Mutating a minibinder against elongation factor P

The target is elongation factor P from Paracoccus suum: MAALGTVALGGAAQANCAPPYATLFACDIPERNARVEFCEIRDDRPHPGRGDHSYNYSVGAAPAELYFEADGYYFSTKYMDSGDTVGVGLKHGNYVYAFYVTGKYLERVDSAQIQVFDSVDAFQSDAKEVEVERRYCAPGSIILNWDTIAP

The starting binder: SVLEIITKFLKYLKDKLEKEGKVDVEKVVEEFVEQQKGKFSPEDLKEARDAIMRVVKFLAKHGAANALGLITFFLARKLGITAEELRKRVDAQ

The predicted pose of the binder on its target:
């Protein structure tokens, strides 16, 4: 078991989002020596038993500290008044696990962070400082692919 | 043109949001389109209205109905121009 998993994980950067998922957002979190990946299914085929999105948070080369799959996603605009910042969140249990990206006209990504909220209402409200966790992305590590979120 | 209609819509919406804070954007779309009748071809108005409403309904479904920046971003993508270009056109109104 462990030997096969080790071979499959031969490079830390290679297996970010495994099929059928593609990367929606990913970044490195230097404070925790961690990487977070938000993934999504982009094809039209049914994937029984799989959520249309997944979340993976891992520290170093260790297996994910938290992995889950979710159906659907939510936007947050709580920081739009302080810049072009939009959030996307996945519900897991009572919590929402989110990324926020900031960039002029939402065309560029200048910075990003991840946050955790203890409810969808907290995530989607205009209230600030209601997150239960916040971690900042290394700027050069940010991957964002909006293509399939479009209407 | 569809581009001109969408630009005017975004200016109209921007002004309403600045005055009122939050609005029922679907109602604002219908109100705006009604005001533009006779100023643009019915074909262009229908195309613009349908594009705007698709974006607005999508954002409302995901909890971002009043997010002018996202509305602008997705409409720019539908028009094949950058959000920067569209925002500049709106600001020049």
């Amino acid at each position: 078991m462990a030997a096969l998993g080790t071979v499959a994980l031969g490079g830390a950067a290679q297996a970010n989002c495994a099929p059928p998922y593609a990367t929606l957002f990913a970044c490195d979190i230097p404070e925790r020596n961690a990487r977070v990946e938000f993934c999504e299914i982009r094809d039209d085929r049914p994937h029984p038993g799989r959520g249309d999105h997944s979340y993976n948070y891992s520290v170093g080369a260790a297996p994910a500290e938290l992995y889950f799959e979710a159906d659907g996603y939510y936007f947050s605009t709580k920081y739009m008044d302080s810049g072009d910042t939009v959030g996307v969140g996945l519900k897991h249990g009572n919590y929402v696990y989110a990324f926020y990206v900031t960039g002029k006209y939402l065309e560029r990504v200048d910075s990003a962070q991840i946050q955790v909220f203890d409810s969808v209402d907290a995530f989607q409200s205009d209230a600030k400082e209601v997150e239960v966790e916040r971690r900042y992305c290394a700027p050069g590590s940010i991957i964002l692919n909006w293509d399939t979120i479009a209407p | 043109s569809v581009l001109e209609i969408i630009t005017k819509f975004l200016k109209y919406l921007k002004d309403k949001l600045e005055k009122e804070g939050k609005v029922d954007v679907e109602k604002v779309v219908e109100e705006f389109v009604e005001q533009q009748k006779g100023k643009f071809s019915p074909e262009d108005l229908k195309e613009a209205r349908d594009a705007i409403m698709r974006v607005v309904k999508f954002l409302a479904k995901h909890g971002a109905a009043n997010a002018l920046g996202l509305i602008t971003f997705f409409l720019a993508r539908k028009l094949g121009i950058t959000a920067e270009e569209l925002r500049k056109r709106v600001d020049a109104q």

All structures and binding outcomes here are computed from models of the two proteins together, not measured.

The first candidate changed F to Y at binder positions 58 and 74. Both rings lay against the target's I149, A150 and P151, and F58 also met its F75. Computed binding went down sharply, with no reliable pose. Burying hydroxyl groups in a greasy patch may be costly, but neither mutation could be blamed individually.

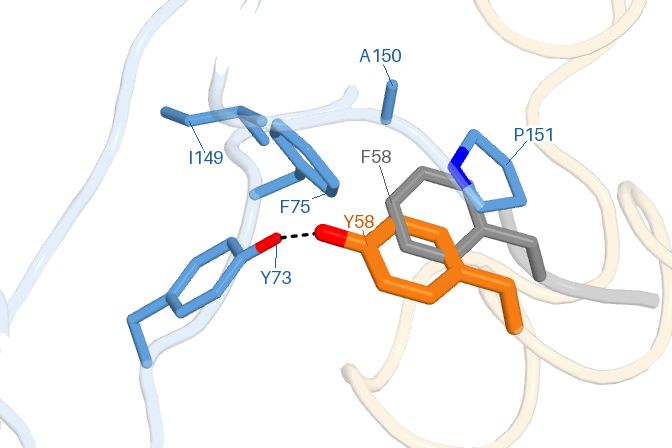
F to Y at position 58 near the target's F75, I149, A150 and P151, with the old side chain gray, the new one orange and target residues blue. Only one of the repeated predictions is pictured each time, with dashes for its possible hydrogen bonds; the discussion ignores those that don't recur across predictions.

Next came R to V at position 77, where the binder's arginine formed a salt bridge with the target's D147. The predicted effect was strongly negative, and the binder could not be placed with confidence. Valine is short and uncharged, so losing that bridge was the likely cause.

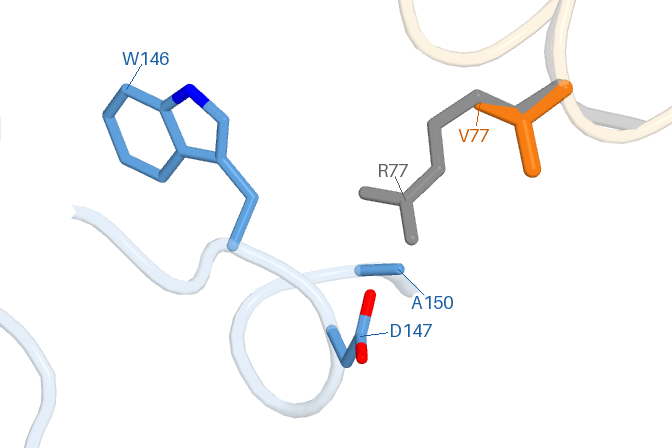
R to V at position 77, overlaid on the earlier pose beside the target's W146, D147 and A150.

Another candidate combined A to F at position 64, A to L at 67 and K to R at 78. A64 rested on the target's F75, while A67 and K78 only grazed its T77 and P151, respectively. The set was predicted to be deleterious, and its pose was uncertain. The larger loop residues may have crowded the interface.

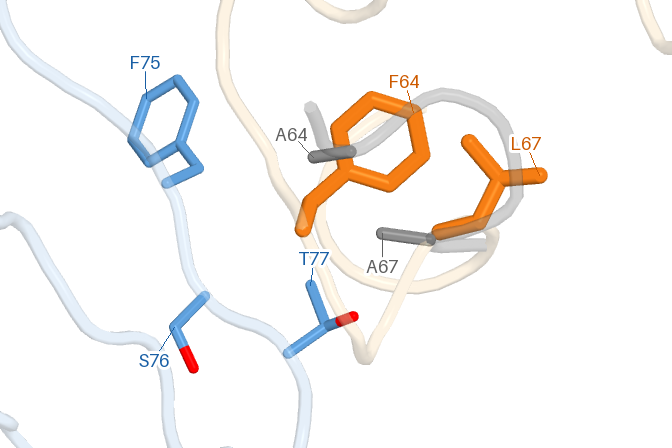
A to F at position 64 and A to L at 67, overlaid on the earlier pose near the target's F75 and T77.

L to K at position 70 was paired with R to P at 87. The leucine nestled among the target's F75, V86 and L106, and the arginine lay on its Y105. Computed binding fell steeply, leaving no dependable pose. Either mutation could have been responsible, since lysine brings charge to a hydrophobic patch and proline disrupts helices.

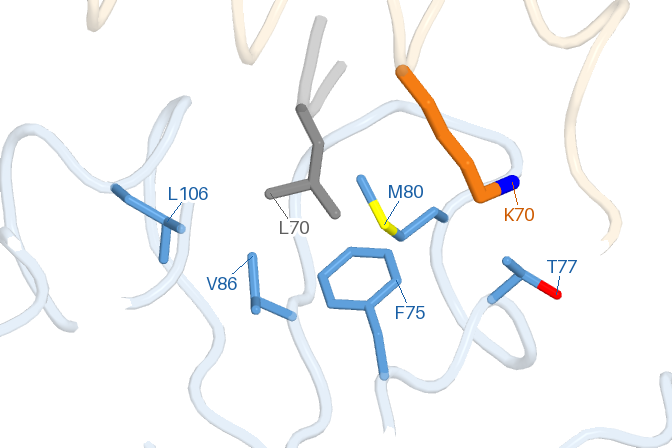
L to K at position 70 among the target's F75, M80, V86 and L106.

H to Y at position 62 was tried with R to V at 77, the partner of the target's D147. H62 touched the target's Y73 and F75 and made hydrogen bonds involving the backbone with both, and with Q124. The pair was expected to reduce affinity greatly, and no clear pose emerged. Valine had done similar damage alone, so little could be learned about tyrosine.

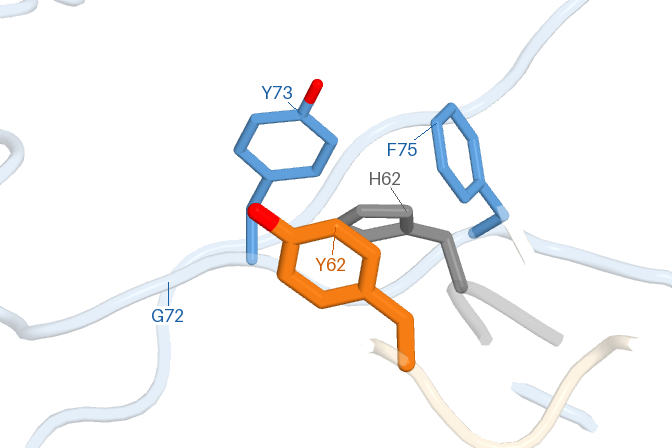
H to Y at position 62 beside the target's Y73 and F75.

A to T at position 64 altered only the loop alanine resting on the target's F75. This was predicted to diminish binding, and the pose was unreliable. Together with the earlier phenylalanine, it suggested little room for a larger side chain.

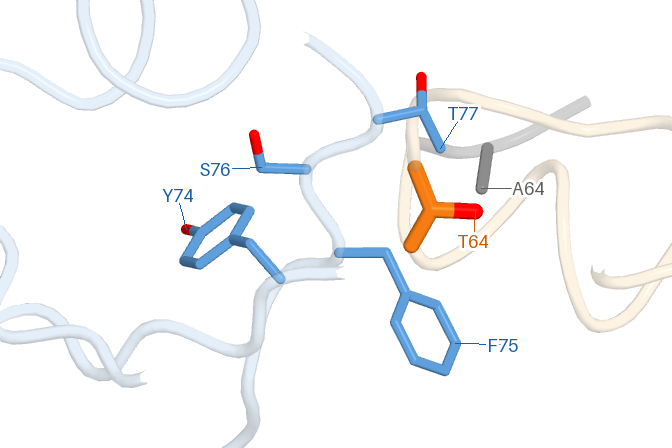
A to T at position 64, overlaid on the earlier pose near the target's Y74, F75 and S76.

The next candidate carried F to H at position 58, G to K at 69 and K to Q at 78. F58 sat against the target's F75 and I149 through P151, while G69 brushed its M80 and K78 its P151. Computed binding went up, and this became the reference, the design to build on and compare against. In a shifted pose, H58 kept most of the packing and hydrogen-bonded to the target's Y73 and I149 backbone. K69 formed salt bridges with the target's D81 and D126, and Q78 bonded to its P151 backbone. These polar links probably outweighed contacts lost by the binder's H62 and A64, though no single mutation could be credited.

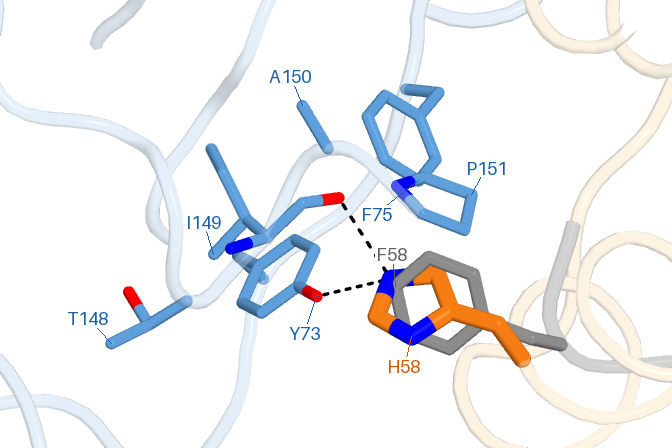
F to H at position 58 near the target's Y73, F75, I149 and P151.

N to Q at position 66 lengthened a loop residue that hydrogen-bonded to the target's D126. The predicted effect was negative. Q66 made no lasting contact, perhaps because the extra carbon put its amide out of position.

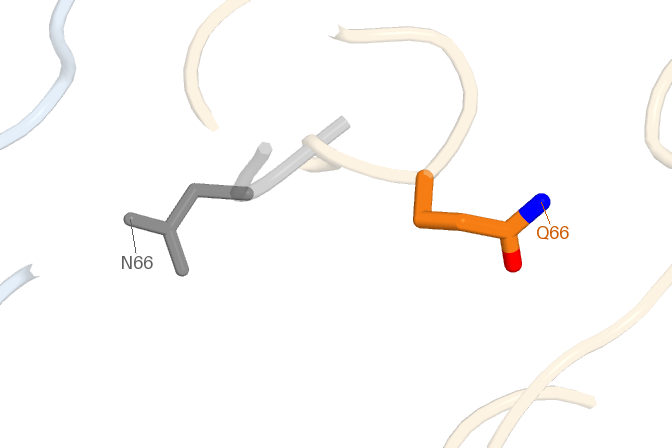
N to Q at position 66, with the old binder overlaid on the new pose and no target residue close enough to draw.

I to V at position 6 trimmed a residue in the first helix that had no stable contact with the target. It was predicted to boost binding and was carried into the reference. V6 made no contact either, but the pose shifted: H62 regained hydrogen bonds to the target's Y73, F75 and Q124, while K69 lost its bridges to the target's D81 and D126. The effect was presumably indirect, perhaps through packing within the binder.

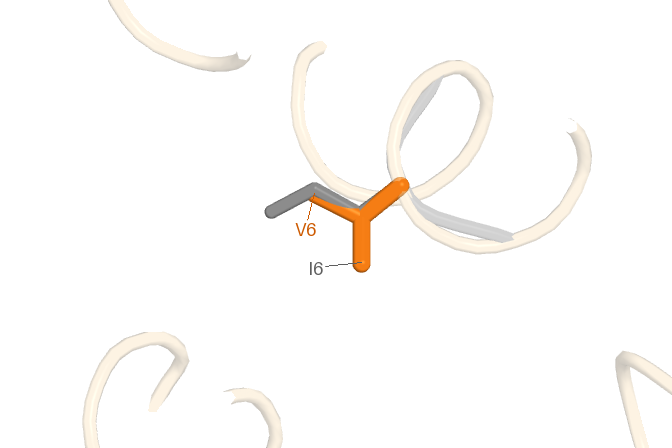
I to V at position 6, with the old binder overlaid on the new pose and no target residue in range.

A to S at position 67 came with I to H at 71. The alanine now leaned on the target's T77, whereas the isoleucine had no persistent target contact. Computed binding dropped a long way. S67 only skimmed the target's T77, H71 stayed clear, and in the shifted pose H62 lost bonds to the target's F75 and Q124. A polar histidine may have unsettled the binder's own packing, though serine could share the blame.

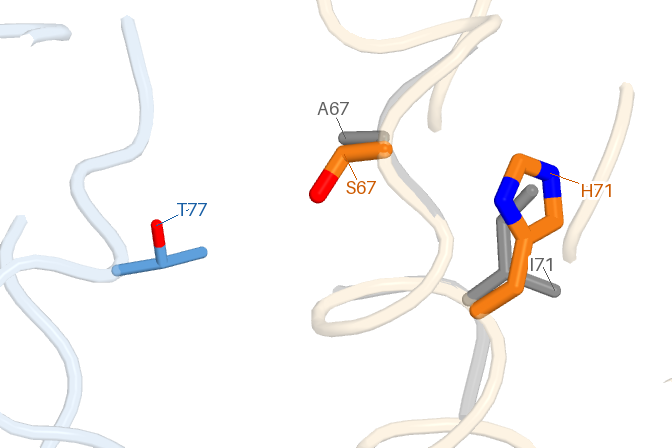
A to S at position 67 and I to H at 71 near the target's T77, with the old binder overlaid on the new pose.

K to R at position 57 involved a residue that did not engage the target. The swap was predicted to be neutral and was not kept. Arginine preserved the charge and likewise found no partner.

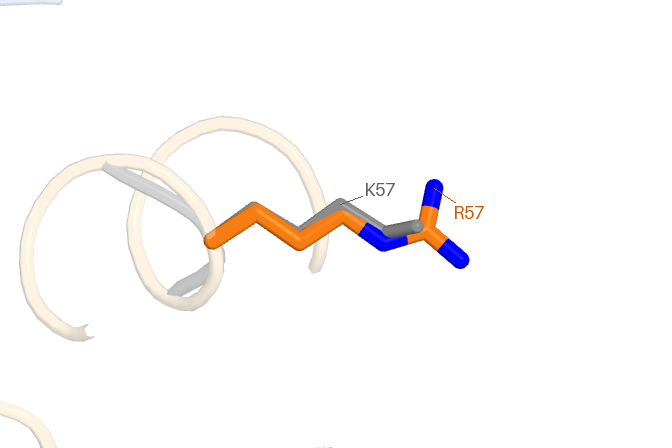
K to R at position 57, with no target residue near enough to show.

A to T at position 83 replaced an alanine that touched the target's Y105 and E107 and bonded to the latter through its backbone. This was expected to reduce affinity. T83 instead hydrogen-bonded to the target's D84, and the binder moved, costing H62 and A64 their hold on parts of the target. The branched side chain may not have fitted the alanine's spot.

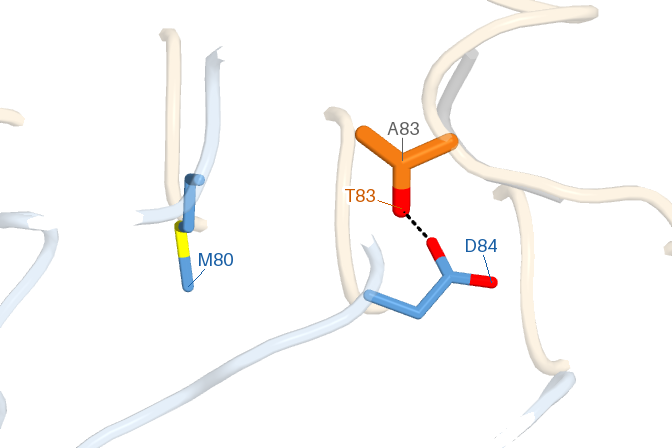
A to T at position 83 near the target's M80 and D84, with the old binder overlaid on the new pose.

A to P at position 65 was combined with A to S at 67. Of the two alanines, only A67 touched the target, at T77. Computed binding went down. Neither new residue held a contact, and the binder's K69 lost a salt bridge it had by then formed with the target's D84. Giving up alanine's small nonpolar contact may have loosened the loop.

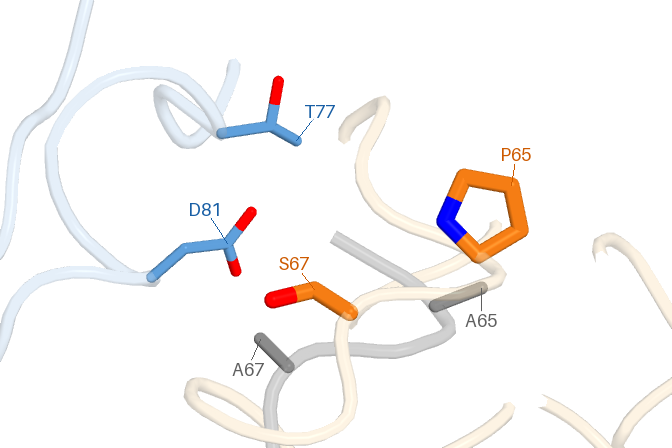
A to P at position 65 and A to S at 67 near the target's T77 and D81.

A to P at position 65 was also tried with A to K at 60, another site without steady target contact. This pair was predicted to be beneficial, and both entered the reference. Neither touched the target, but the binder's G63 gained a backbone hydrogen bond to the target's Q124, and L70 gained packing against its M80 and L106. Proline may have stiffened the loop, although its share was not isolated. The result made serine the likelier problem in the previous candidate.

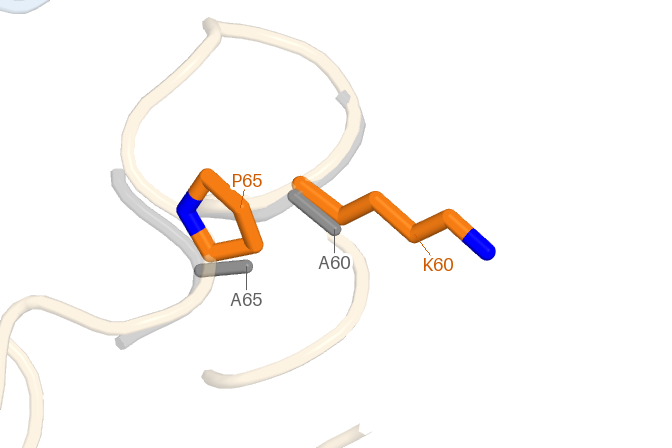
A to K at position 60 and A to P at 65, with no target residue close enough to draw.

V to A at position 25, off the interface, accompanied R to K at 77, which bridged to the target's D147. Computed binding stayed about level, so the reference stood. K77 kept the bridge, suggesting that positive charge mattered more than arginine's exact shape.

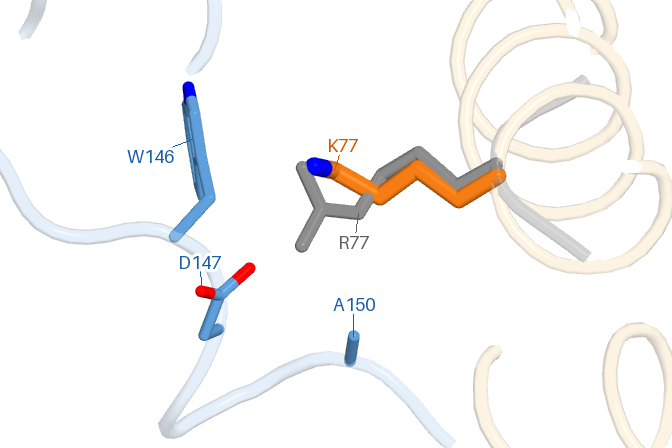
R to K at position 77 beside the target's W146, D147 and A150.

G to A at position 63 was joined with L to K at 70. The glycine backbone bonded to the target's Q124, and the leucine packed against its F75, M80, V86 and L106. The predicted effect was strongly negative. The binder adopted a different pose, with A63 just reaching the target's T148 and K70 pairing with its E40, close to its like-charged R42. Both candidates with K70 fared badly, consistent with this patch rejecting charge, though lysine was never tested alone.

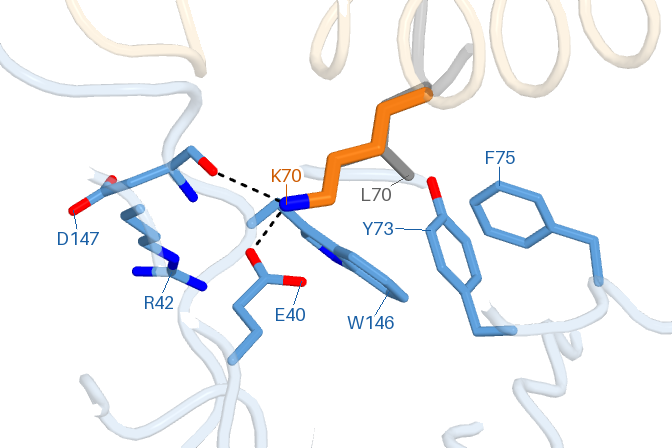
L to K at position 70 near the target's E40, R42, F75 and D147, with the old binder overlaid on the new pose.

K to Y at position 69 and R to M at 77 changed the partners of the target's D84 and D147, respectively. K69 also lay on the target's M80 and bonded to its M80 and G83 backbone. Together they were predicted to diminish binding greatly. Y69 merely rested on the target's G83, and M77 hardly reached its W146 and A150. Losing both salt bridges was the probable cause.

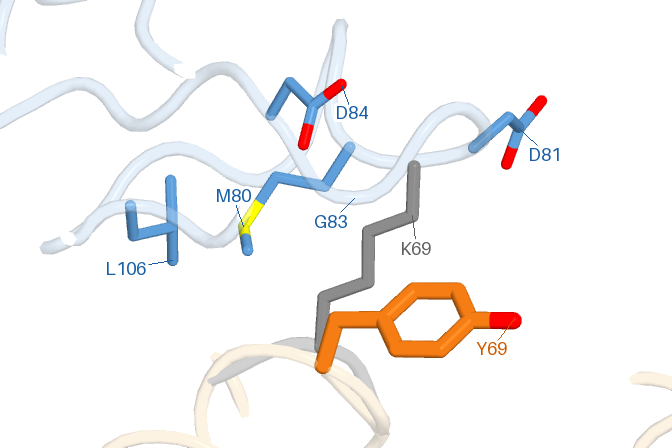
K to Y at position 69 near the target's M80, G83 and D84.

A further candidate made K to E at position 22, H to Y at 58 and R to Y at 87. K22 had no stable contact, H58 bonded to the target's Y73 and I149 and touched its P151, and R87 met its D84 and Y105. The set was predicted to be neutral and was not adopted. Y58 bonded to the target's Y73 and A150 and packed more broadly, while Y87 kept the target's Y105 but lost the salt bridge to its D84. E22 stayed out of contact. Gains and losses may have cancelled, and tolerance of Y58 here cast suspicion on Y74 in the first candidate.

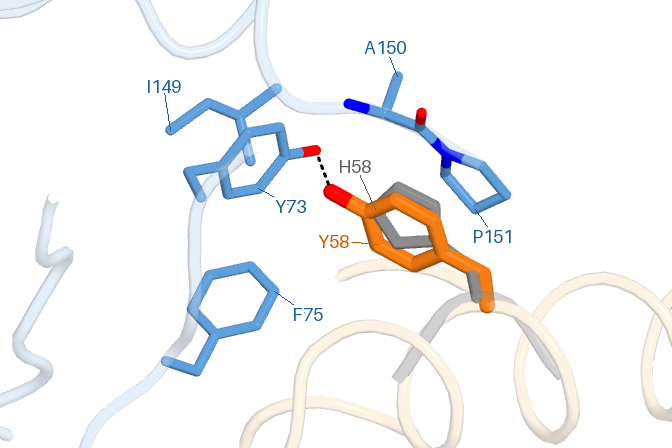
H to Y at position 58 near the target's Y73, F75, A150 and P151.

The best design carried I to V at position 6, F to H at 58, A to K at 60, A to P at 65, G to K at 69 and K to Q at 78. Its computed binding was far above the start's, with a confidently modelled interface.

Its sequence: SVLEIVTKFLKYLKDKLEKEGKVDVEKVVEEFVEQQKGKFSPEDLKEARDAIMRVVKHLKKHGAPNALKLITFFLARQLGITAEELRKRVDAQ

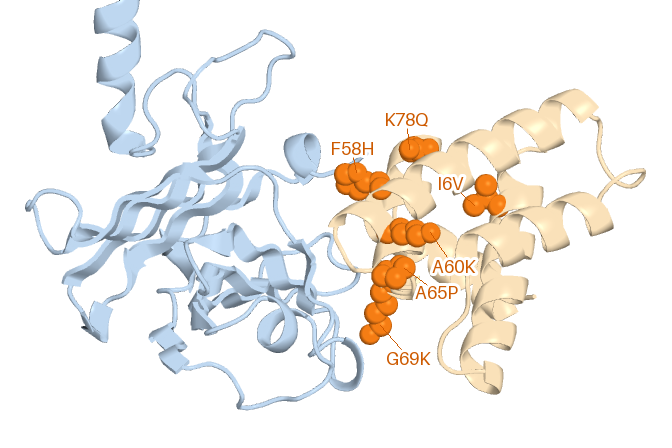
The final complex, with the target pale blue, the binder pale orange and side chains that differ from the start as orange spheres.

Against this target, the predictions favor a hydrophobic center, with the binder's L59, L70, F73 and F74 covering the target's F75, M80, V86, L106, W146 and P151. Around it, they favor a positive side chain at binder position 77 for the target's D147, lysine at 69 for its D84, and a hydrogen-bonding ring at 58 for its Y73. The binder's H62 and G63 supplied further hydrogen bonds, while its E84 and R87 lay on the target's Y105. Small alanines suited binder positions 64, 67 and 83, and asparagine did better than glutamine at 66. The models argue against losing the charge at 77 or adding bulk at 64 and 83 and, less directly, against charge at 70 or polar groups at 67, 71 and 74.